# Recognizing a loop on the chi subunit of DNA polymerase III

A phenylalanine sits in a surface loop of the DNA polymerase III chi subunit from Oceanospirillales, near a helix bearing a tryptophan and a pair of aspartates. A 64-residue, three-helix minibinder is modelled against this site. Every structure and binding outcome here is computed, not measured.

Target sequence: MTRVDFYLLPGVQRQDALLFSCRLAEKAYQLGHRVFIHTQDDTQAQQLDDLLWSYRGERFLPHQIRSLTGEGAPIEVGHTEEAGDHHDLLINLADRIPDCFGRFTRVAEIVTNHEDAKRQSRDNYRFYQQRGYPMHTHRIRG

Starting binder: DFEELLREFRRALREAEEAGGTYEDYLAIKKDFGRKVFRRFRKPFEEYTEILAEDIKKYLEAVR

In silico complex, binder last:
């Protein structure tokens, strides 16, 4: 059954969530897991694509923006509801919970310390809680 | 073709070092290589990630 983790970040900026998502994706990749990072829009997807190349200077993280054609990558980034055959880790940066979430072993909801983000995260938390998913909340120190 | 791109990557790093390259110069070389190569040579790229990391690490550490 899908496990849901909420990560509460100390910072208020979207860049903080992007960087944390890279850290989480890297750790999952090192474990051999396939990761889909669900973004708010195409602009955020492109920002993450660039950041994953530069996030840790010496590390090469195989990734791509999700394409309807071609082979998948260990880490894929997109704002669509389709995650291909990825099923290990979904990282959600968007307000909306993608319909494919239930196909993943683990879902990570990334929440900045911004009031709007916290308000939206309460709605998402209630969504998972009402459906009986196992949940944990992680308070991240800066 | 992958071997040629790998040689170009290593040459670019060396040339940047000789020109007094910065941390950002090396990151630009890394991004260029990654984007060109992963799209076409997916399996070799994934097999070589640790070697590629070692290749660039020397340059990044030197200018940190």
């Amino acid at each position: 059954m899908t496990r849901v983790d909420f990560y509460l970040l100390p910072g208020v900026q979207r860049q903080d969530a992007l960087l944390f998502s890279c850290r989480l994706a890297e750790k999952a990749y090192q474990l051999g897991h396939r990761v889909f990072i669900h973004t708010q829009d195409d602009t955020q997807a492109q920002q993450l694509d660039d950041l994953l190349w530069s996030y840790r200077g010496e590390r090469f993280l195989p990734h791509q923006i999700r394409s309807l054609t071609g082979e998948g990558a260990p880490i894929e980034v997109g704002h669509t509801e389709e995650a291909g055959d990825h099923h290990d880790l979904l990282i959600n940066l968007a307000d909306r919970i993608p319909d494919c979430f239930g196909r993943f072993t683990r879902v990570a909801e990334i929440v900045t310390n911004h009031e709007d983000a916290k308000r939206q995260s309460r709605d998402n938390y209630r969504f998972y809680q009402q459906r009986g998913y196992p949940m944990h909340t992680h308070r991240i120190r800066g | 073709d992958f071997e040629e791109l790998l040689r170009e990557f290593r040459r670019a790093l060396r040339e940047a070092e000789e020109a007094g390259g910065t941390y950002e110069d090396y990151l630009a070389i890394k991004k260029d290589f990654g984007r060109k190569v992963f799209r076409r040579f997916r399996k070799p790229f994934e097999e070589y990630t640790e070697i590629l990391a070692e290749d660039i690490k020397k340059y990044l550490e030197a200018v940190r």

Each step mutates the reference, meaning the best binder so far, and is compared with it.

## Step 1: G34V and F38H

The complex bearing G34V and F38H is predicted to be looser than the reference complex. In binder helix 2, Gly34 grazes target Trp53, while Phe38 rests on target Pro62, His63 and Ala73. The variant has no reliable pose. Valine may crowd the tryptophan, or histidine may be too polar for its patch.

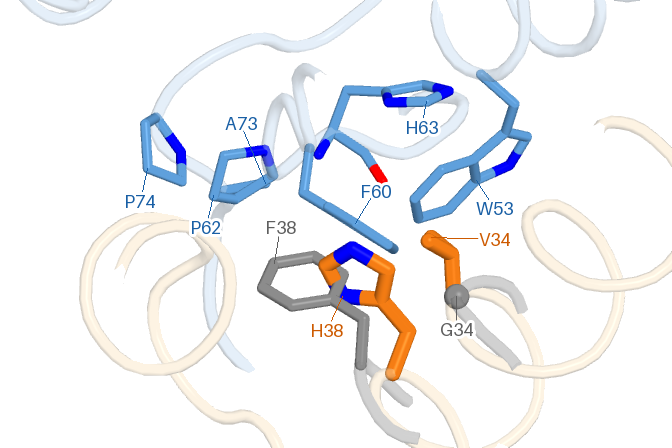
F38H and G34V overlaid on the reference pose near target Trp53, Pro62 and His63, with old side chains gray, new ones orange and target residues blue. Here and below, any dashes link polar atoms that lie close in one sampled model; only those that persist from model to model count as bonds in the text.

## Step 2: R42L and T49W

Engineered into the reference, R42L and T49W loosen predicted binding. Binder loop residue Arg42 forms a salt bridge with target Glu71 and hydrogen bonds to Gln64 and the Gly72 backbone, which leucine cannot do. In helix 3, Thr49 lies against target Phe60 and Pro62, where tryptophan may not fit. The variant cannot be placed with confidence.

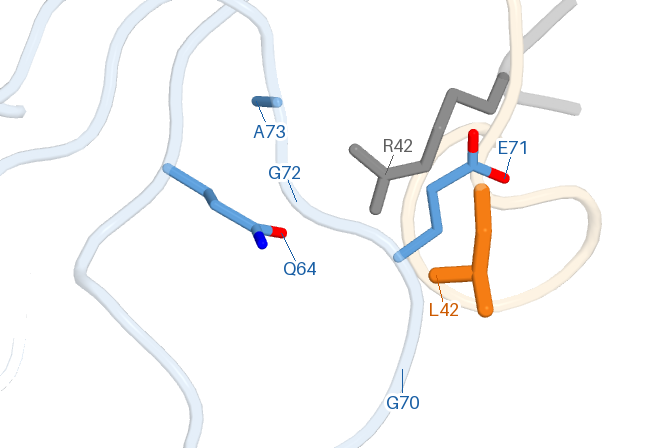
R42L beside target Gln64, Glu71 and Gly72.

## Step 3: E46F and K57F

Per the model, E46F and K57F probably impair recognition severely. In binder helix 3, Glu46 touches target Pro62 and Pro74, and Lys57 brushes target Glu58. Both flexible, charged side chains give way to rigid rings. No dependable pose emerges, and these light contacts do little to explain so large a loss.

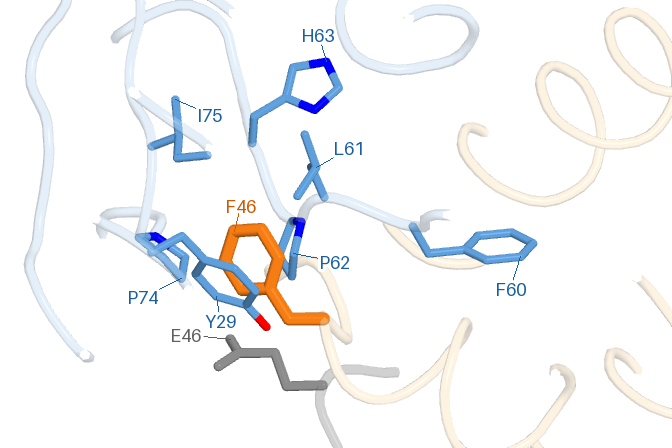
E46F overlaid on the reference pose near target Tyr29, Pro62 and Pro74.

## Step 4: F38S and E46Y

The predicted effect of F38S and E46Y is much weaker binding, with no convincing pose. Serine removes most of the binder's nonpolar surface facing target Pro62, His63 and Ala73, and tyrosine again puts a ring at position 46. Each mutation echoes an earlier loss, but neither is isolated.

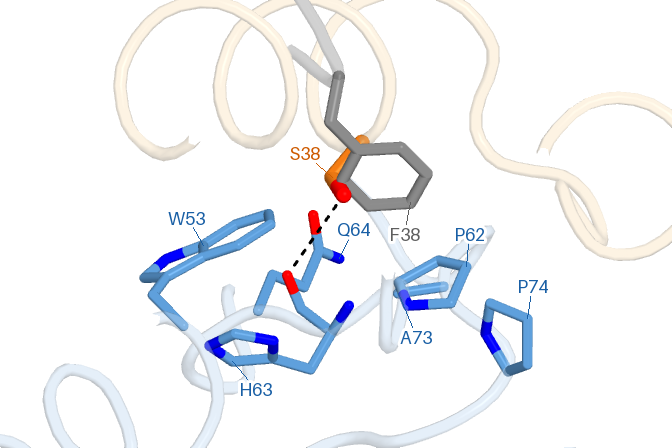
F38S facing target Pro62, His63 and Ala73.

## Step 5: P44Q and I56L

With P44Q and I56L, predicted target engagement improves greatly, and this variant becomes the reference. Binder loop position 44 has no steady target contact before or after. In helix 3, Ile56 touches only target Glu58, whereas Leu56 also reaches Phe60. Leucine branches farther from the backbone and suits helices better, which may help it meet the ring.

Nearby contacts shift too. Binder Ala53 gains target Phe60 as Phe9 leaves it, Phe45 gains target Leu61, and Glu46 trades target Pro62 for a hydrogen bond to Tyr29. Binder Lys30 loses its bond to the target Arg56 backbone.

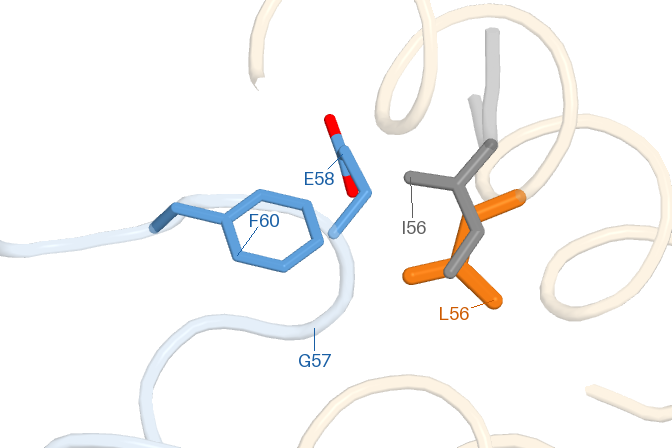
I56L beside target Gly57, Glu58 and Phe60.

## Step 6: K30I and R35K

The complex bearing K30I and R35K is predicted to be far looser than the reference complex, and its pose is uncertain. In binder helix 2, Lys30 hydrogen-bonds to the backbone of target Trp53, Gly57 and Arg59, which isoleucine's side chain cannot do. Arg35 bridges target Asp49 and Asp50 and leans on Trp53. Lysine keeps that charge but lacks arginine's broad, flat tip.

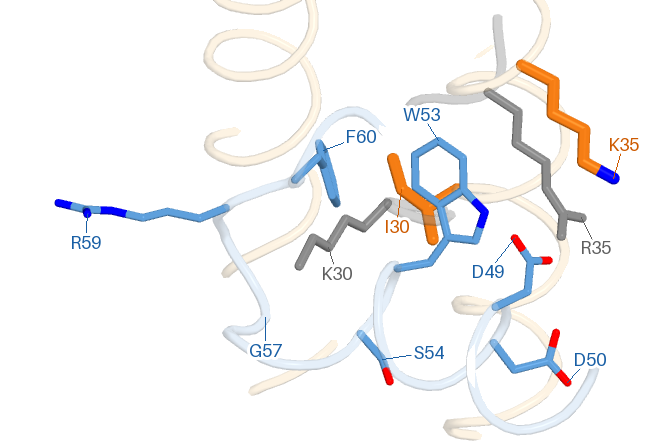
K30I and R35K near target Asp49, Asp50, Trp53 and Gly57.

## Step 7: K30F and G34W

Introduced into the reference, K30F and G34W sharply loosen modelled binding and leave no credible pose. Phenylalanine removes the binder amine that bonds to the target backbone. Tryptophan adds great bulk where Gly34 just skims target Trp53 and Phe60, so crowding may contribute.

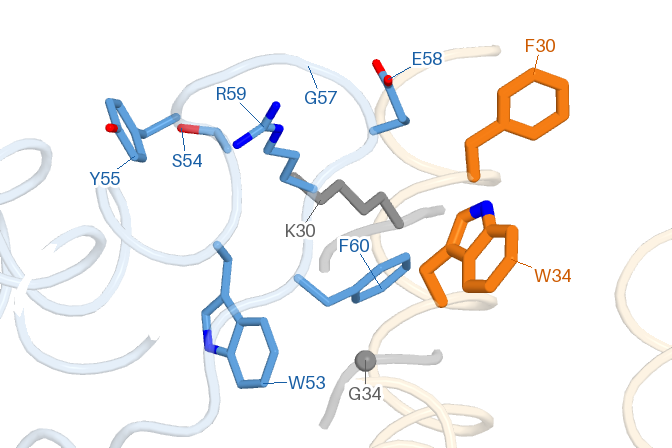
K30F and G34W overlaid on the reference pose near target Trp53, Gly57 and Phe60.

## Step 8: L5I and F38L

Per the model, L5I and F38L probably enhance recognition, and both are carried forward. Binder position 5, in helix 1, has no steady target contact with either residue. Leu38 keeps target Pro62 but gives up Ala73, and binder Lys30 stops packing against target Gly57. These contacts do not explain the gain. Given the histidine and serine variants, position 38 seems to need nonpolar bulk, though not a ring.

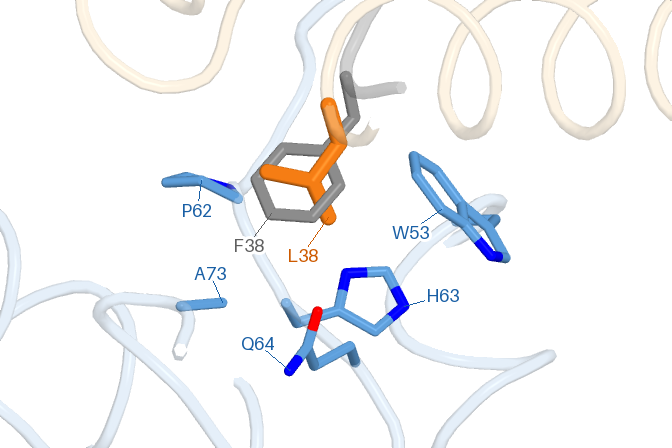
F38L near target Pro62, His63 and Ala73.

## Step 9: K30L and T49F

The expected effect of K30L and T49F is much weaker binding, without a trustworthy pose. Leucine, like isoleucine and phenylalanine before it, cannot replace binder Lys30's hydrogen bonds. Phenylalanine at 49 may also overfill the space against target Phe60. Every Lys30 replacement has a companion mutation, but their shared outcome points toward the amine.

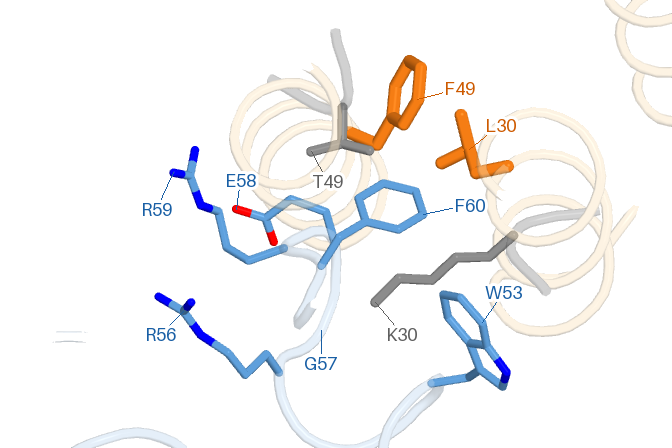
K30L and T49F overlaid on the reference pose near target Trp53, Gly57 and Phe60.

## Step 10: Q44P and A62K

With Q44P and A62K, predicted engagement is comparable to the reference, which stays unchanged. Neither the binder's loop position 44 nor position 62, late in helix 3, steadily touches the target in either form. Restoring proline at no apparent cost suggests that Leu56 drove the gain in step 5, unless Lys62 masks a loss.

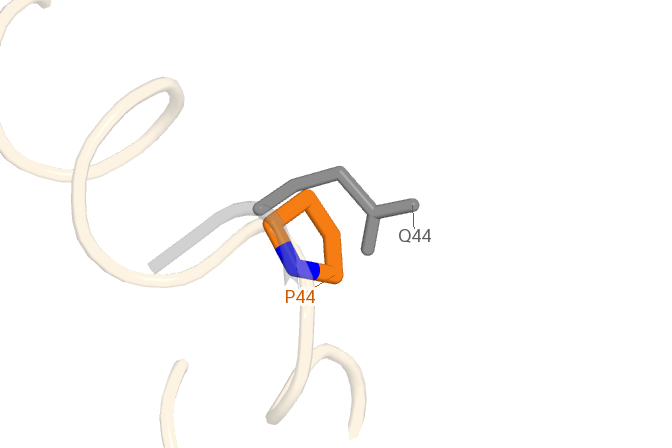
Q44P, with no target residue close enough to be drawn.

## Step 11: L52I and L60H

The complex bearing L52I and L60H is expected to be far looser than the reference complex. In binder helix 3, Ile52 still touches target Phe60, but His60 loses the contact Leu60 makes with target Gly57. Elsewhere, binder Phe33 gains target Phe60 and Lys30 loses target Glu58. The lost cover over Gly57 or isoleucine's different branching could be responsible.

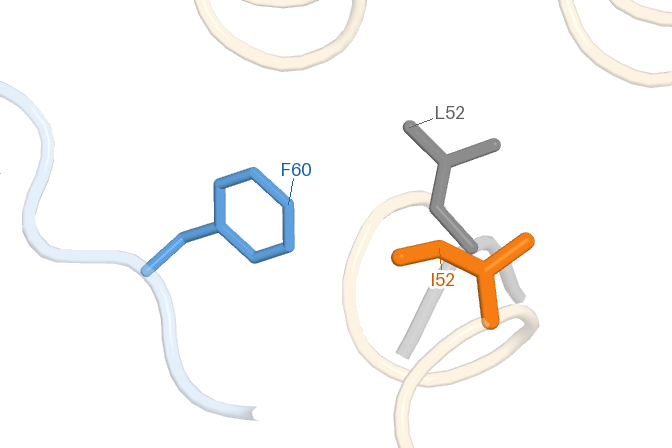
L52I against target Phe60.

## Step 12: I5L and L56I

Built into the reference, the reversions I5L and L56I greatly loosen predicted binding. Binder position 5 remains without steady contact, and Ile56 still touches target Glu58 and Phe60. Yet binder Leu52 loses target Phe60, and Ala53 and Lys30 lose packing on target Glu58. New contacts from binder Tyr26, Lys30 and Phe33 evidently do not compensate. As in step 5, leucine at 56 may help seat its neighbors, although position 5 could contribute.

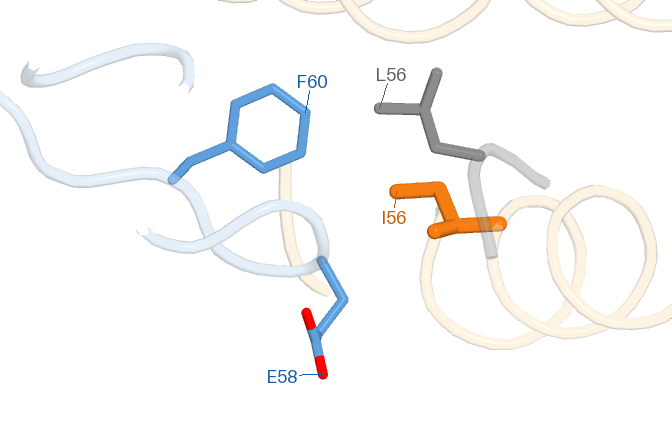
L56I beside target Glu58 and Phe60.

## Step 13: K31Y and L60S

Per the model, K31Y and L60S probably impair recognition severely, and no pose is reliable. In binder helix 2, Lys31 pairs with target Asp50 and lies along Trp53; tyrosine cannot keep that salt bridge. Serine at binder position 60 is probably too short to cover target Gly57.

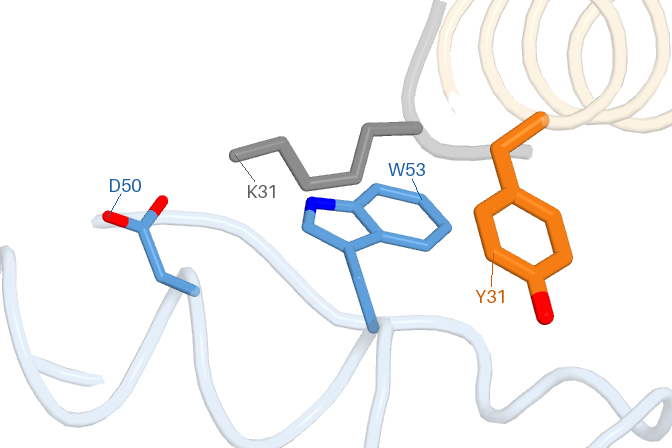
K31Y overlaid on the reference pose near target Asp50 and Trp53.

## Step 14: L27M and F45P

The predicted effect of L27M and F45P is much weaker binding. In binder helix 2, Met27 keeps leucine's contact with target Ser54. In helix 3, Pro45 loses all of phenylalanine's packing against target Phe60, Leu61 and Pro62, and binder Leu56 and Lys30 lose packing on the same target loop. The missing ring is the more plausible cause.

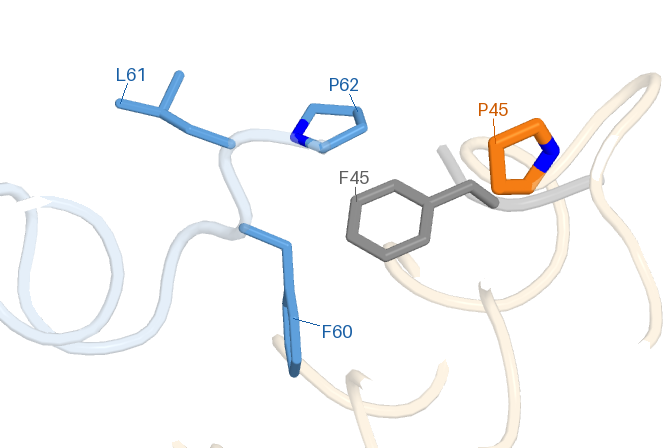
F45P facing target Phe60, Leu61 and Pro62.

## Step 15: T49A and K57R

With T49A and K57R, predicted engagement falls below the reference. Binder Ala49 still touches target Phe60, and Arg57 still touches target Glu58, so the contacts offer no clear explanation. Alanine may fill the space less snugly than threonine, which would fit a size preference lying between alanine and the aromatic residues tried earlier.

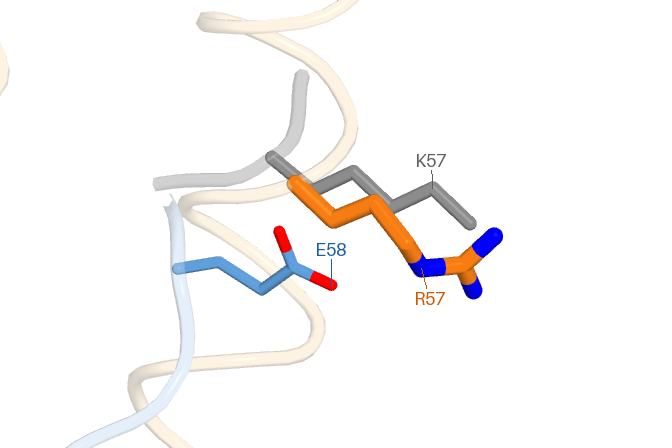
K57R beside target Glu58.

## Step 16: L27Q and F45I

The complex bearing L27Q and F45I is predicted to be far looser than the reference complex and has no well-defined pose. Glutamine makes the binder's contact with target Ser54 polar. Isoleucine keeps position 45 hydrophobic but may lack the reach to span target Phe60, Leu61 and Pro62, consistent with the proline result.

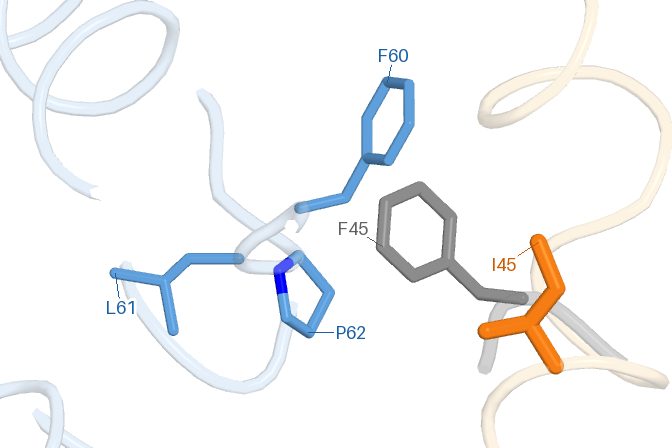
F45I overlaid on the reference pose near target Phe60, Leu61 and Pro62.

## Step 17: L60Y and A62K

Engineered into the reference, L60Y and A62K tighten predicted binding, and both are kept. Binder Tyr60 retains target Gly57 and extends to Glu58, while binder Lys31 adds packing on target Asp50. Lys62 makes no steady contact and was part of the neutral pair in step 10, so tyrosine is the likelier contributor. Its broad ring may cover the loop better than leucine, histidine or serine.

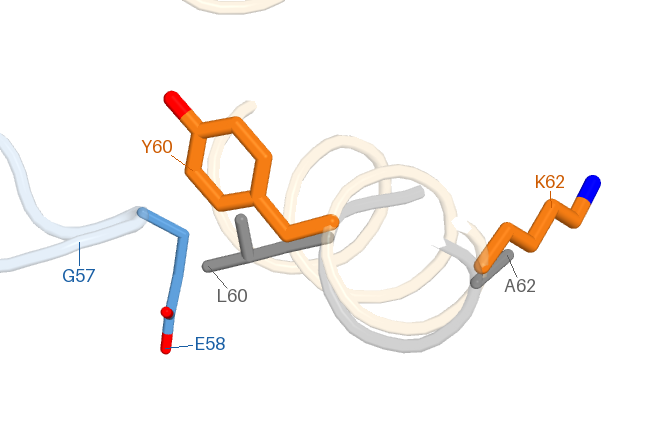
L60Y and A62K, with target Gly57 and Glu58.

## What the predictions favor

The best design overall comes from step 17 and carries L5I, F38L, P44Q, I56L, L60Y and A62K. Its interface is modelled with confidence, and it is predicted to bind far better than the starting binder.

Final binder: DFEEILREFRRALREAEEAGGTYEDYLAIKKDFGRKVLRRFRKQFEEYTEILAEDLKKYYEKVR

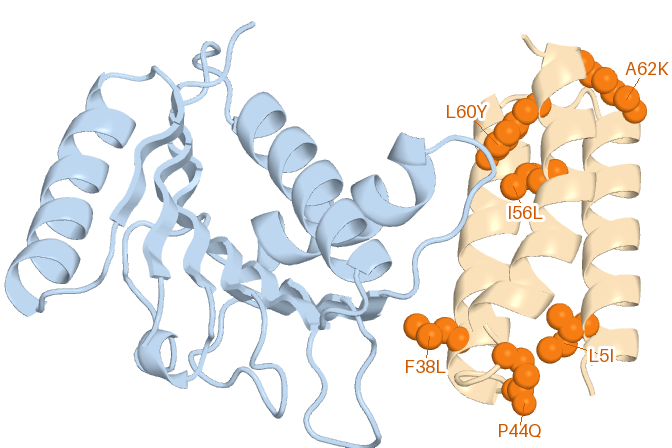
The final complex, with the target pale blue, the binder pale orange and side chains that differ from the start as orange spheres.

Because mutations come in pairs, preferences at single positions remain inferences. The predictions favor close packing around target Phe60 and its loop: phenylalanine at binder position 45, a modest side chain such as threonine at 49, alanine at 53, and leucines at 52 and 56. At the edges, they favor leucine at 38 against target Pro62, tyrosine at 60 over target Gly57 and Glu58, and leucine at 27 beside target Trp53 and Ser54.

Around this packing, they favor positive charges with specific partners. Binder Lys30 bonds to the target backbone, Lys31 pairs with target Asp50, Arg35 with target Asp49, and Arg42 with target Glu71.

The changes to avoid, by the same predictions, are removing those charges, adding bulk at binder position 34, placing rings at 46 or 49, putting polar residues at 38, shrinking Phe45, and swapping isoleucine for the leucines that meet target Phe60.